User: The target is the BH2124 protein from Halalkalibacterium halodurans, and the binder is a 94-residue minibinder.
Target sequence: MRSIPCLTEPFYARLKIIQVHRRQISSKDSLVQVIELDMRKLRFRSDLKFPVSSNVVYALYAELLDCEFEFVGTIVKSIFLQKRAGFEYQLNYLEGVRTKKPSAGALLSAIAFLEALGHEEGQLNAKANNL
Starting binder sequence: DFETATVRRNRRRRILTVILDDGTTLRFRQDGDDGTLISSTDDKFNGAIILSVSVDDDGEMTIIIQYTVKDDDDDDDIPVVLVIEVVEVIDEDD
How does the starting design sit?

Advisor: It sits mainly through strands 6 and 7. On strand 6, E60 pairs its negative charge with the target's R23, and I64 packs on the target's I17 and I25. On strand 7, I78 rests on F87, P79 and V81 lie along the D47 to P51 loop, V83 meets V20, and E85 hydrogen-bonds to H21. At the edges, F2 packs on S53 and V56, D34 forms a salt bridge with K28, and S52 packs on S27. The interfaces and rankings here all come from a computational model; nothing has been measured.

User: The first round makes two edits, F to R at position 2 and T to S at position 62. What do they replace?

Advisor: F2, in the N-terminal loop, packs on the target's S53 and V56, while T62 on strand 6 hydrogen-bonds to R23. The modelled interface deteriorates badly, and the complex can no longer be placed with confidence, so there are no new contacts to read. Swapping an aromatic ring for a charge beside V56 probably hurts, but the round doesn't separate the two edits.

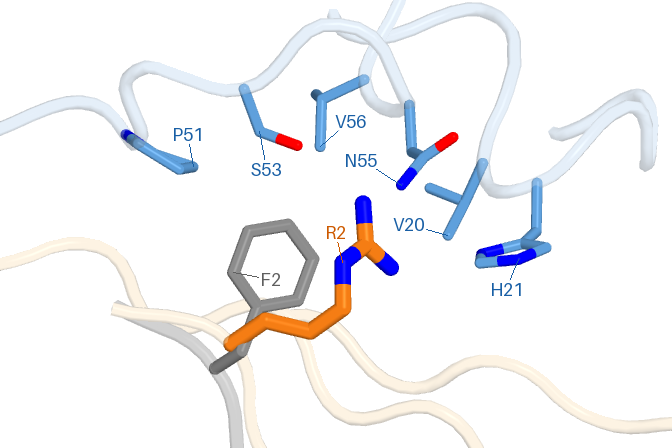
F to R at position 2, with the old side chain gray, the new one orange and target residues, including S53 and V56, blue. These views use one predicted model apiece and draw its polar contacts as dashes; the text follows the consensus of the predictions, so the two can differ.

User: Back on the starting design, what about E to A at position 60 with V to L at position 83?

Advisor: E60 packs on the target's R23 and forms a salt bridge with it; V83 packs on V20. The pair ranks lower than the running best. A60 still touches R23 but has no charge to offer it, which is a likely cost. L83 keeps V20 and adds P51, while the neighboring M61 loses its backbone hydrogen bond to R23. Neither edit can be blamed alone.

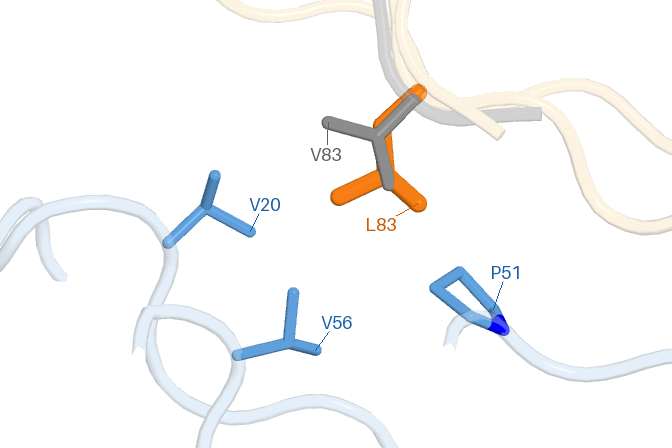
V to L at position 83, near the target's V20, P51 and V56.

User: Next, S to I at position 52 and D to G at position 56, both on strand 5?

Advisor: S52 packs on the target's S27, and D56 only grazes R23. By the model, this version is much less likely to bind. No reliable placement emerges, so the new contacts are unknown. A bulky, greasy side chain facing the target's small, polar S26 and S27 is a plausible problem, though D56G may contribute.

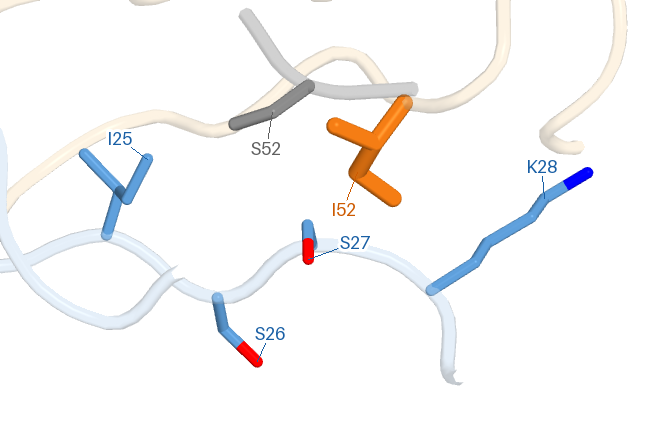
S to I at position 52, beside the target's I25, S26, S27 and K28.

User: Suppose both contact points turn polar: F to Q at position 2 and S to E at position 52?

Advisor: In the running best, F2 packs on the target's S53 and V56, and S52 on S27. The change is computed to be unfavorable. Q2 gains a hydrogen bond to S53 but no longer packs on V56, and E52 reaches both S26 and S27. Losing the aromatic surface at position 2 may outweigh the new hydrogen bond, though E52 could share the blame.

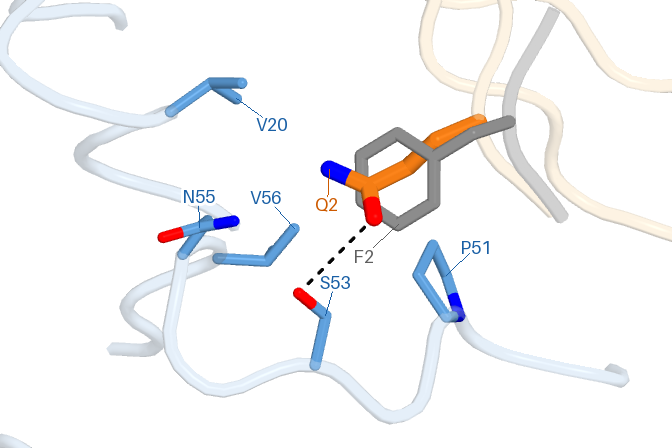
F to Q at position 2, with the target's S53, N55 and V56 among the residues drawn.

User: Now a single edit, I to F at position 78. Does a ring suit that spot?

Advisor: I78, on strand 7, packs on the target's F87. With phenylalanine there, the design ranks lower. F78 keeps F87 and also packs on K49, so the contact list doesn't explain the drop. The larger ring may simply fit less well.

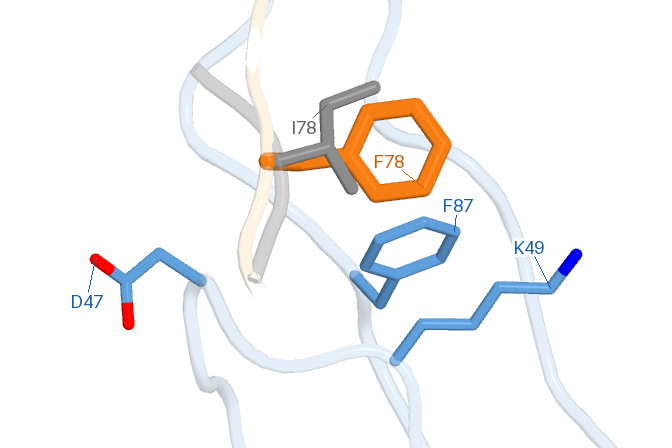
I to F at position 78, near the target's D47, K49 and F87.

User: What if two aromatics go in together, S to Y at position 54 and E to W at position 60?

Advisor: S54 makes only a marginal contact with the target's I25, whereas E60 holds R23 by packing and charge. The modelled interface deteriorates sharply, with no trustworthy arrangement to inspect. W60 can't replace the negative charge facing R23, and Y54 is far bulkier than serine; either could be responsible.

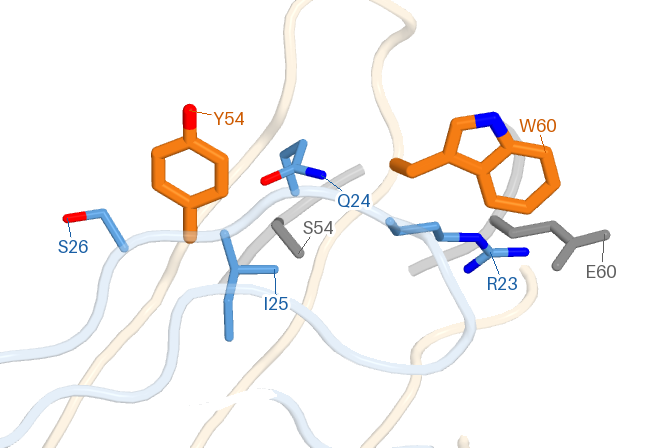
S to Y at position 54 and E to W at position 60, near the target's R23, Q24, I25 and S26.

User: And D to A at position 56 with I to K at position 78?

Advisor: D56 lightly touches the target's R23, and I78 packs on F87. This pair falls far below the running best, and the model settles on no dependable pose. A likely factor is K78, which puts a positive charge near K49 in place of a greasy side chain, but D56A isn't tested separately.

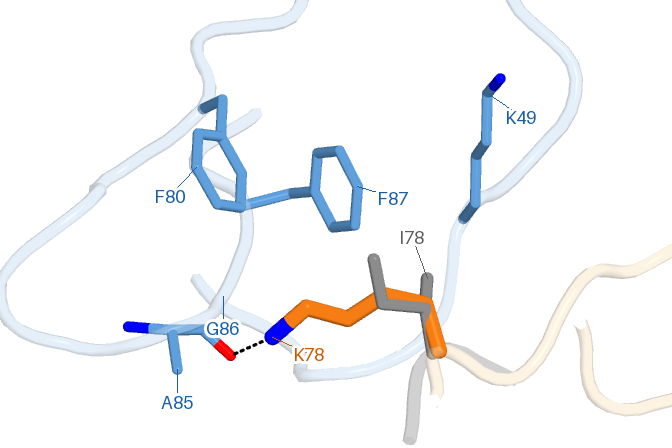
I to K at position 78, with the target's K49, F80, A85, G86 and F87.

User: How about D to M at position 34 and V to D at position 80?

Advisor: D34, on strand 4, forms a salt bridge with the target's K28; V80, on strand 7, packs on K49. Together the edits are computed to be strongly unfavorable, again without a confident placement. M34 has no charge to pair with K28, which may matter. D80 would bring an acid near a lysine, so charge alone gives no reason to fault it.

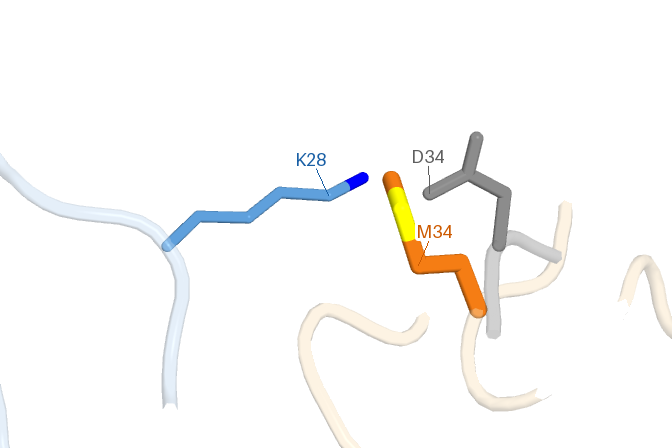
D to M at position 34, laid onto the earlier design's pose, beside the target's K28.

User: Take P to R at position 79 alone. What does the proline do, and what does arginine do instead?

Advisor: P79 packs on the target's D47 and L48, and its backbone hydrogen-bonds with K49's backbone. The model sees essentially no difference, so the running best stays unchanged. R79 keeps L48 and the backbone bond and forms a salt bridge with D47, but V80 stops packing on K49. That gain and loss may roughly cancel.

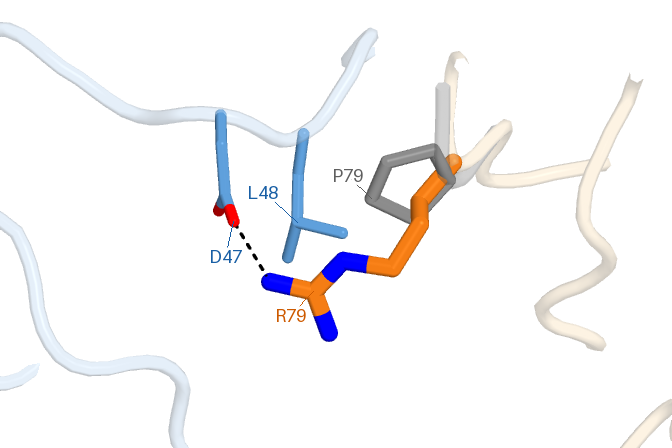
P to R at position 79, near the target's D47 and L48.

User: Strand 5 again: S to G at position 52 and V to A at position 53?

Advisor: S52 packs on the target's S27, while V53 has no steady contact. The modelled interface improves, and both edits carry forward. G52 now only skims I25, S26 and S27, and A53 grazes I25. Nearby, S54's side chain gains a hydrogen bond to the backbone of Q24, though M61 loses its backbone bond to R23. Less bulk may let the strand settle better, but the two edits remain unseparated.

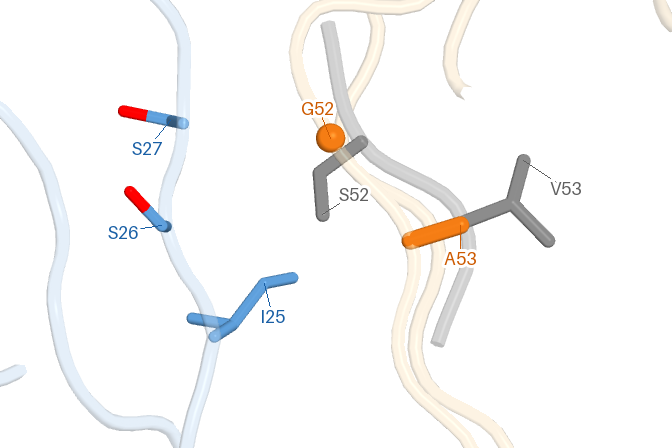
S to G at position 52 and V to A at position 53, near the target's I25, S26 and S27.

User: With G52 and A53 in place, what does S to Y at position 54 do by itself?

Advisor: S54 hydrogen-bonds to the backbone of the target's Q24 and packs on I25. The edited design ranks far lower. Y54 still packs on I25, adds S26 and bonds to that residue's backbone instead, while D1 loses a salt bridge with K49. Tyrosine's size is the likely trouble, since it makes contacts of its own.

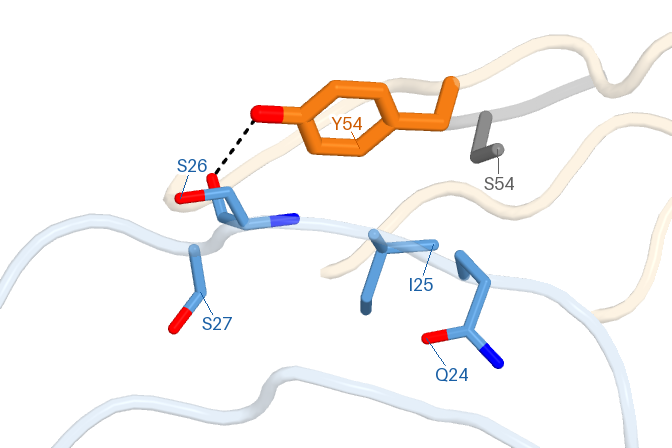
S to Y at position 54, with the target's Q24, I25, S26 and S27.

User: Try D to L at position 1 together with S to I at position 54?

Advisor: D1 pairs with the target's K49, and S54 has its bond to Q24's backbone and its packing on I25. By the model, this version is less likely to bind. L1 merely brushes P51, while I54 packs on R23 and I25. Both edits trade a polar contact for a greasy side chain, a probable cost that can't be assigned to either one.

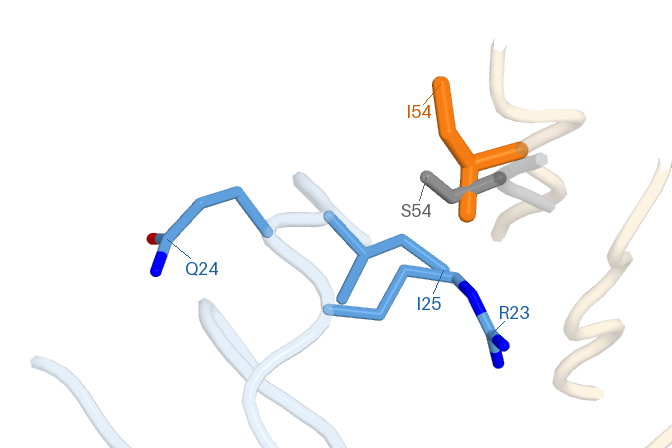
S to I at position 54, near the target's R23, Q24 and I25.

User: What about I to F at position 84, on strand 7?

Advisor: I84 has no steady contact with the target. Even so, the modelled interface deteriorates greatly. F84 doesn't touch the target either, but F2 shifts, gaining V20 and N55 and losing S53, and D1 drops its salt bridge with K49. These shifts don't clearly explain so large a fall; the bigger ring may disturb the binder itself.

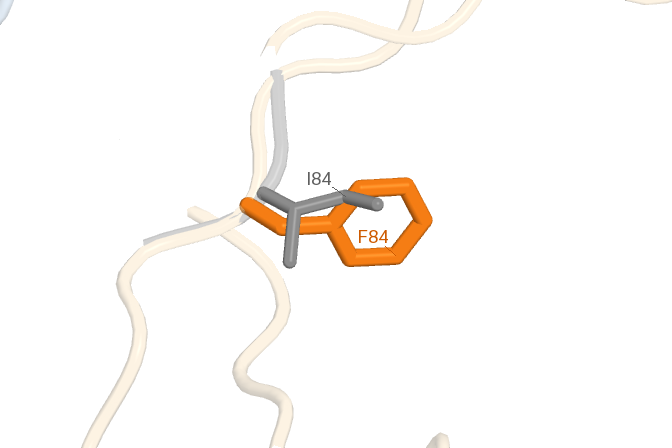
I to F at position 84, where no target residue is close enough to be drawn.

User: Now P to E at position 79 and E to L at position 85?

Advisor: P79 packs on the target's D47 and L48 and bonds through its backbone with K49; E85 hydrogen-bonds to H21. The combination ranks below the running best. E79 keeps L48 and the backbone bond but loses D47, plausibly because two acids repel. L85 packs on H21 and R23, and M61 regains its backbone bond to R23. However, D1, L51 and D56 lose their contacts with K49, K28 and R23, so the cause stays mixed.

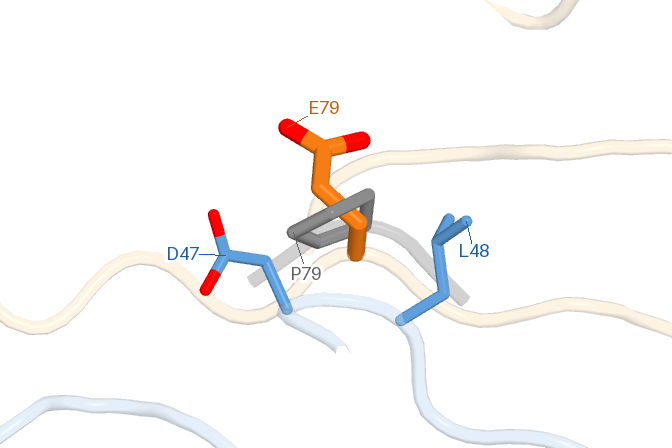
P to E at position 79, near the target's D47 and L48.

User: And P to I at position 79 with V to M at position 83?

Advisor: P79 has the contacts just described, and V83 packs on the target's V20 and P51. The result is computed to be much less favorable. The binder moves to a different place on the target, where I79 meets T99 and P102 and M83 packs on M39 and R40. Because the whole pose changes, the contacts can't show which edit is at fault.

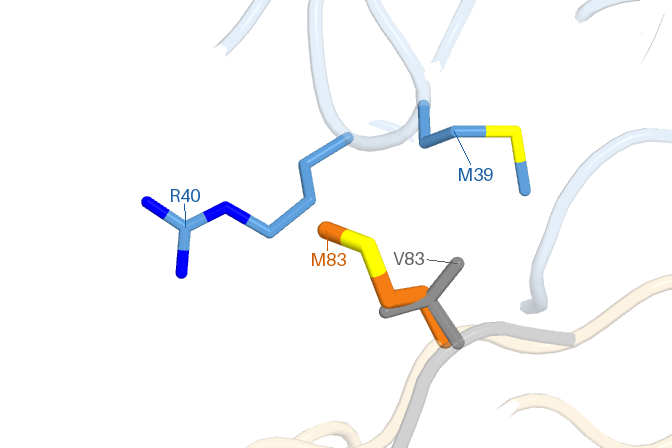
V to M at position 83 near the target's M39 and R40, with the old binder laid onto the new pose.

User: Then E to P at position 3, in the N-terminal loop?

Advisor: E3 has no steady contact with the target. The design ranks higher, so P3 joins G52 and A53 in the running best. P3 doesn't touch the target either, but its neighbor F2 now packs on H21, while D1 gives up its salt bridge with K49. The better-buried ring may be what helps, though the contacts only partly account for the gain.

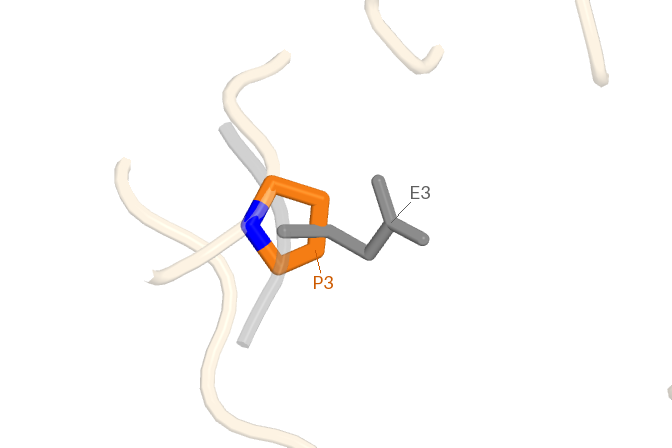
E to P at position 3, where no target residue is close enough to be drawn.

User: Next, D to V at position 76 alongside E to L at position 85?

Advisor: D76 barely meets the target's A85, and E85 hydrogen-bonds to H21. With both changed, the complex is more likely to bind, by the model, and both edits are kept. V76 packs on A85, and L85 on H21 and R23. M61 and V86 gain backbone hydrogen bonds to R23, while D56 loses its salt bridge there. Added greasy contact probably helps, but the edits aren't separated.

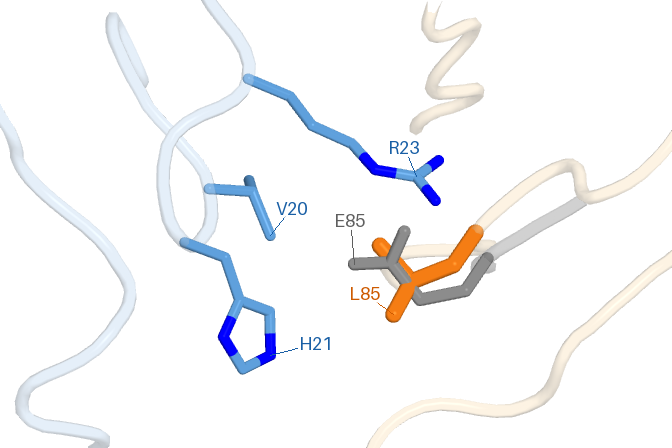
E to L at position 85, near the target's V20, H21 and R23.

User: What happens with E to M at position 60 and V to P at position 81?

Advisor: E60 packs on and pairs with the target's R23; V81 packs on L48, F50 and P51 and shares a backbone hydrogen bond with K49. The modelled interface collapses to a far lower rank, with no pose worth reading. M60 lacks the charge for R23, and proline is poorly suited to V81's backbone bonding, so either loss could contribute.

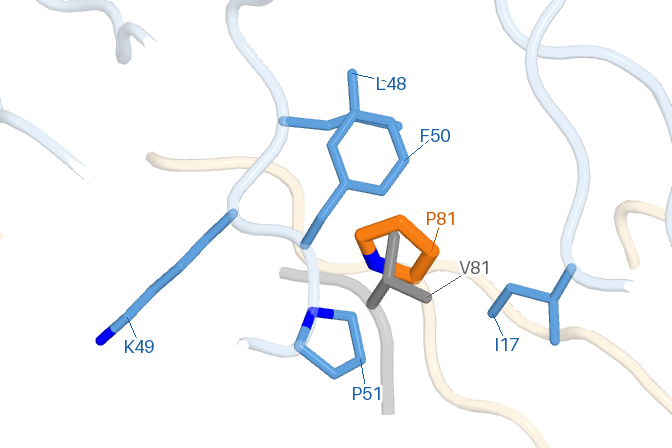
V to P at position 81, with the target's I17, L48, K49, F50 and P51.

User: Which design stands at the end, and what does this target want from a binder?

Advisor: The overall best carries E3P, S52G, V53A, D76V and E85L, and is predicted to be far better than the start, with a confident interface.
Final binder sequence: DFPTATVRRNRRRRILTVILDDGTTLRFRQDGDDGTLISSTDDKFNGAIILGASVDDDGEMTIIIQYTVKDDDDDVDIPVVLVILVVEVIDEDD

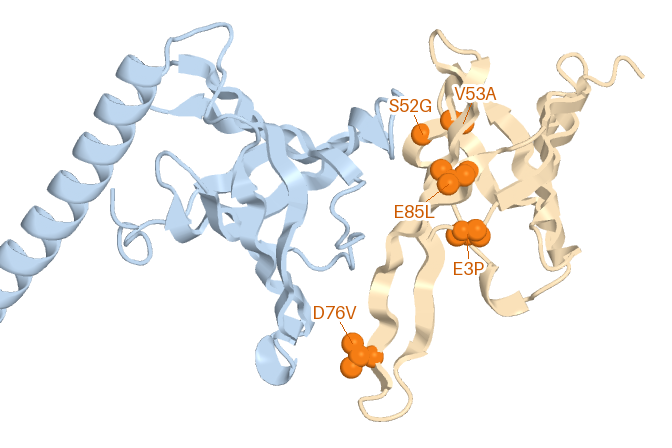
The whole final complex, target pale blue and binder pale orange, with the side chains that differ from the start as orange spheres.

The predictions favor an aromatic residue at position 2, which ends up against the target's V20, H21 and V56; both polar replacements fall, though each has a partner edit. They also favor acids facing the basic residues: D34 for K28 and E60 for R23. Every version without E60's charge ranks lower, but always alongside another edit.

Strand 7 wants mostly greasy side chains of modest size: V76 on A85, I78 on F87, V81 on the loop from L48 to P51, V83 on V20, and L85 on H21 and R23. At position 78, both phenylalanine alone and lysine in a pair do worse. Position 79 accepts proline or arginine about equally, while glutamate and isoleucine appear only in losing pairs.

On strand 5, glycine at position 52 and serine at position 54 look best. Bulk is the thing to avoid there, most clearly tyrosine at position 54, which fails alone. Position 84 is also best left as isoleucine, despite having no contact with the target.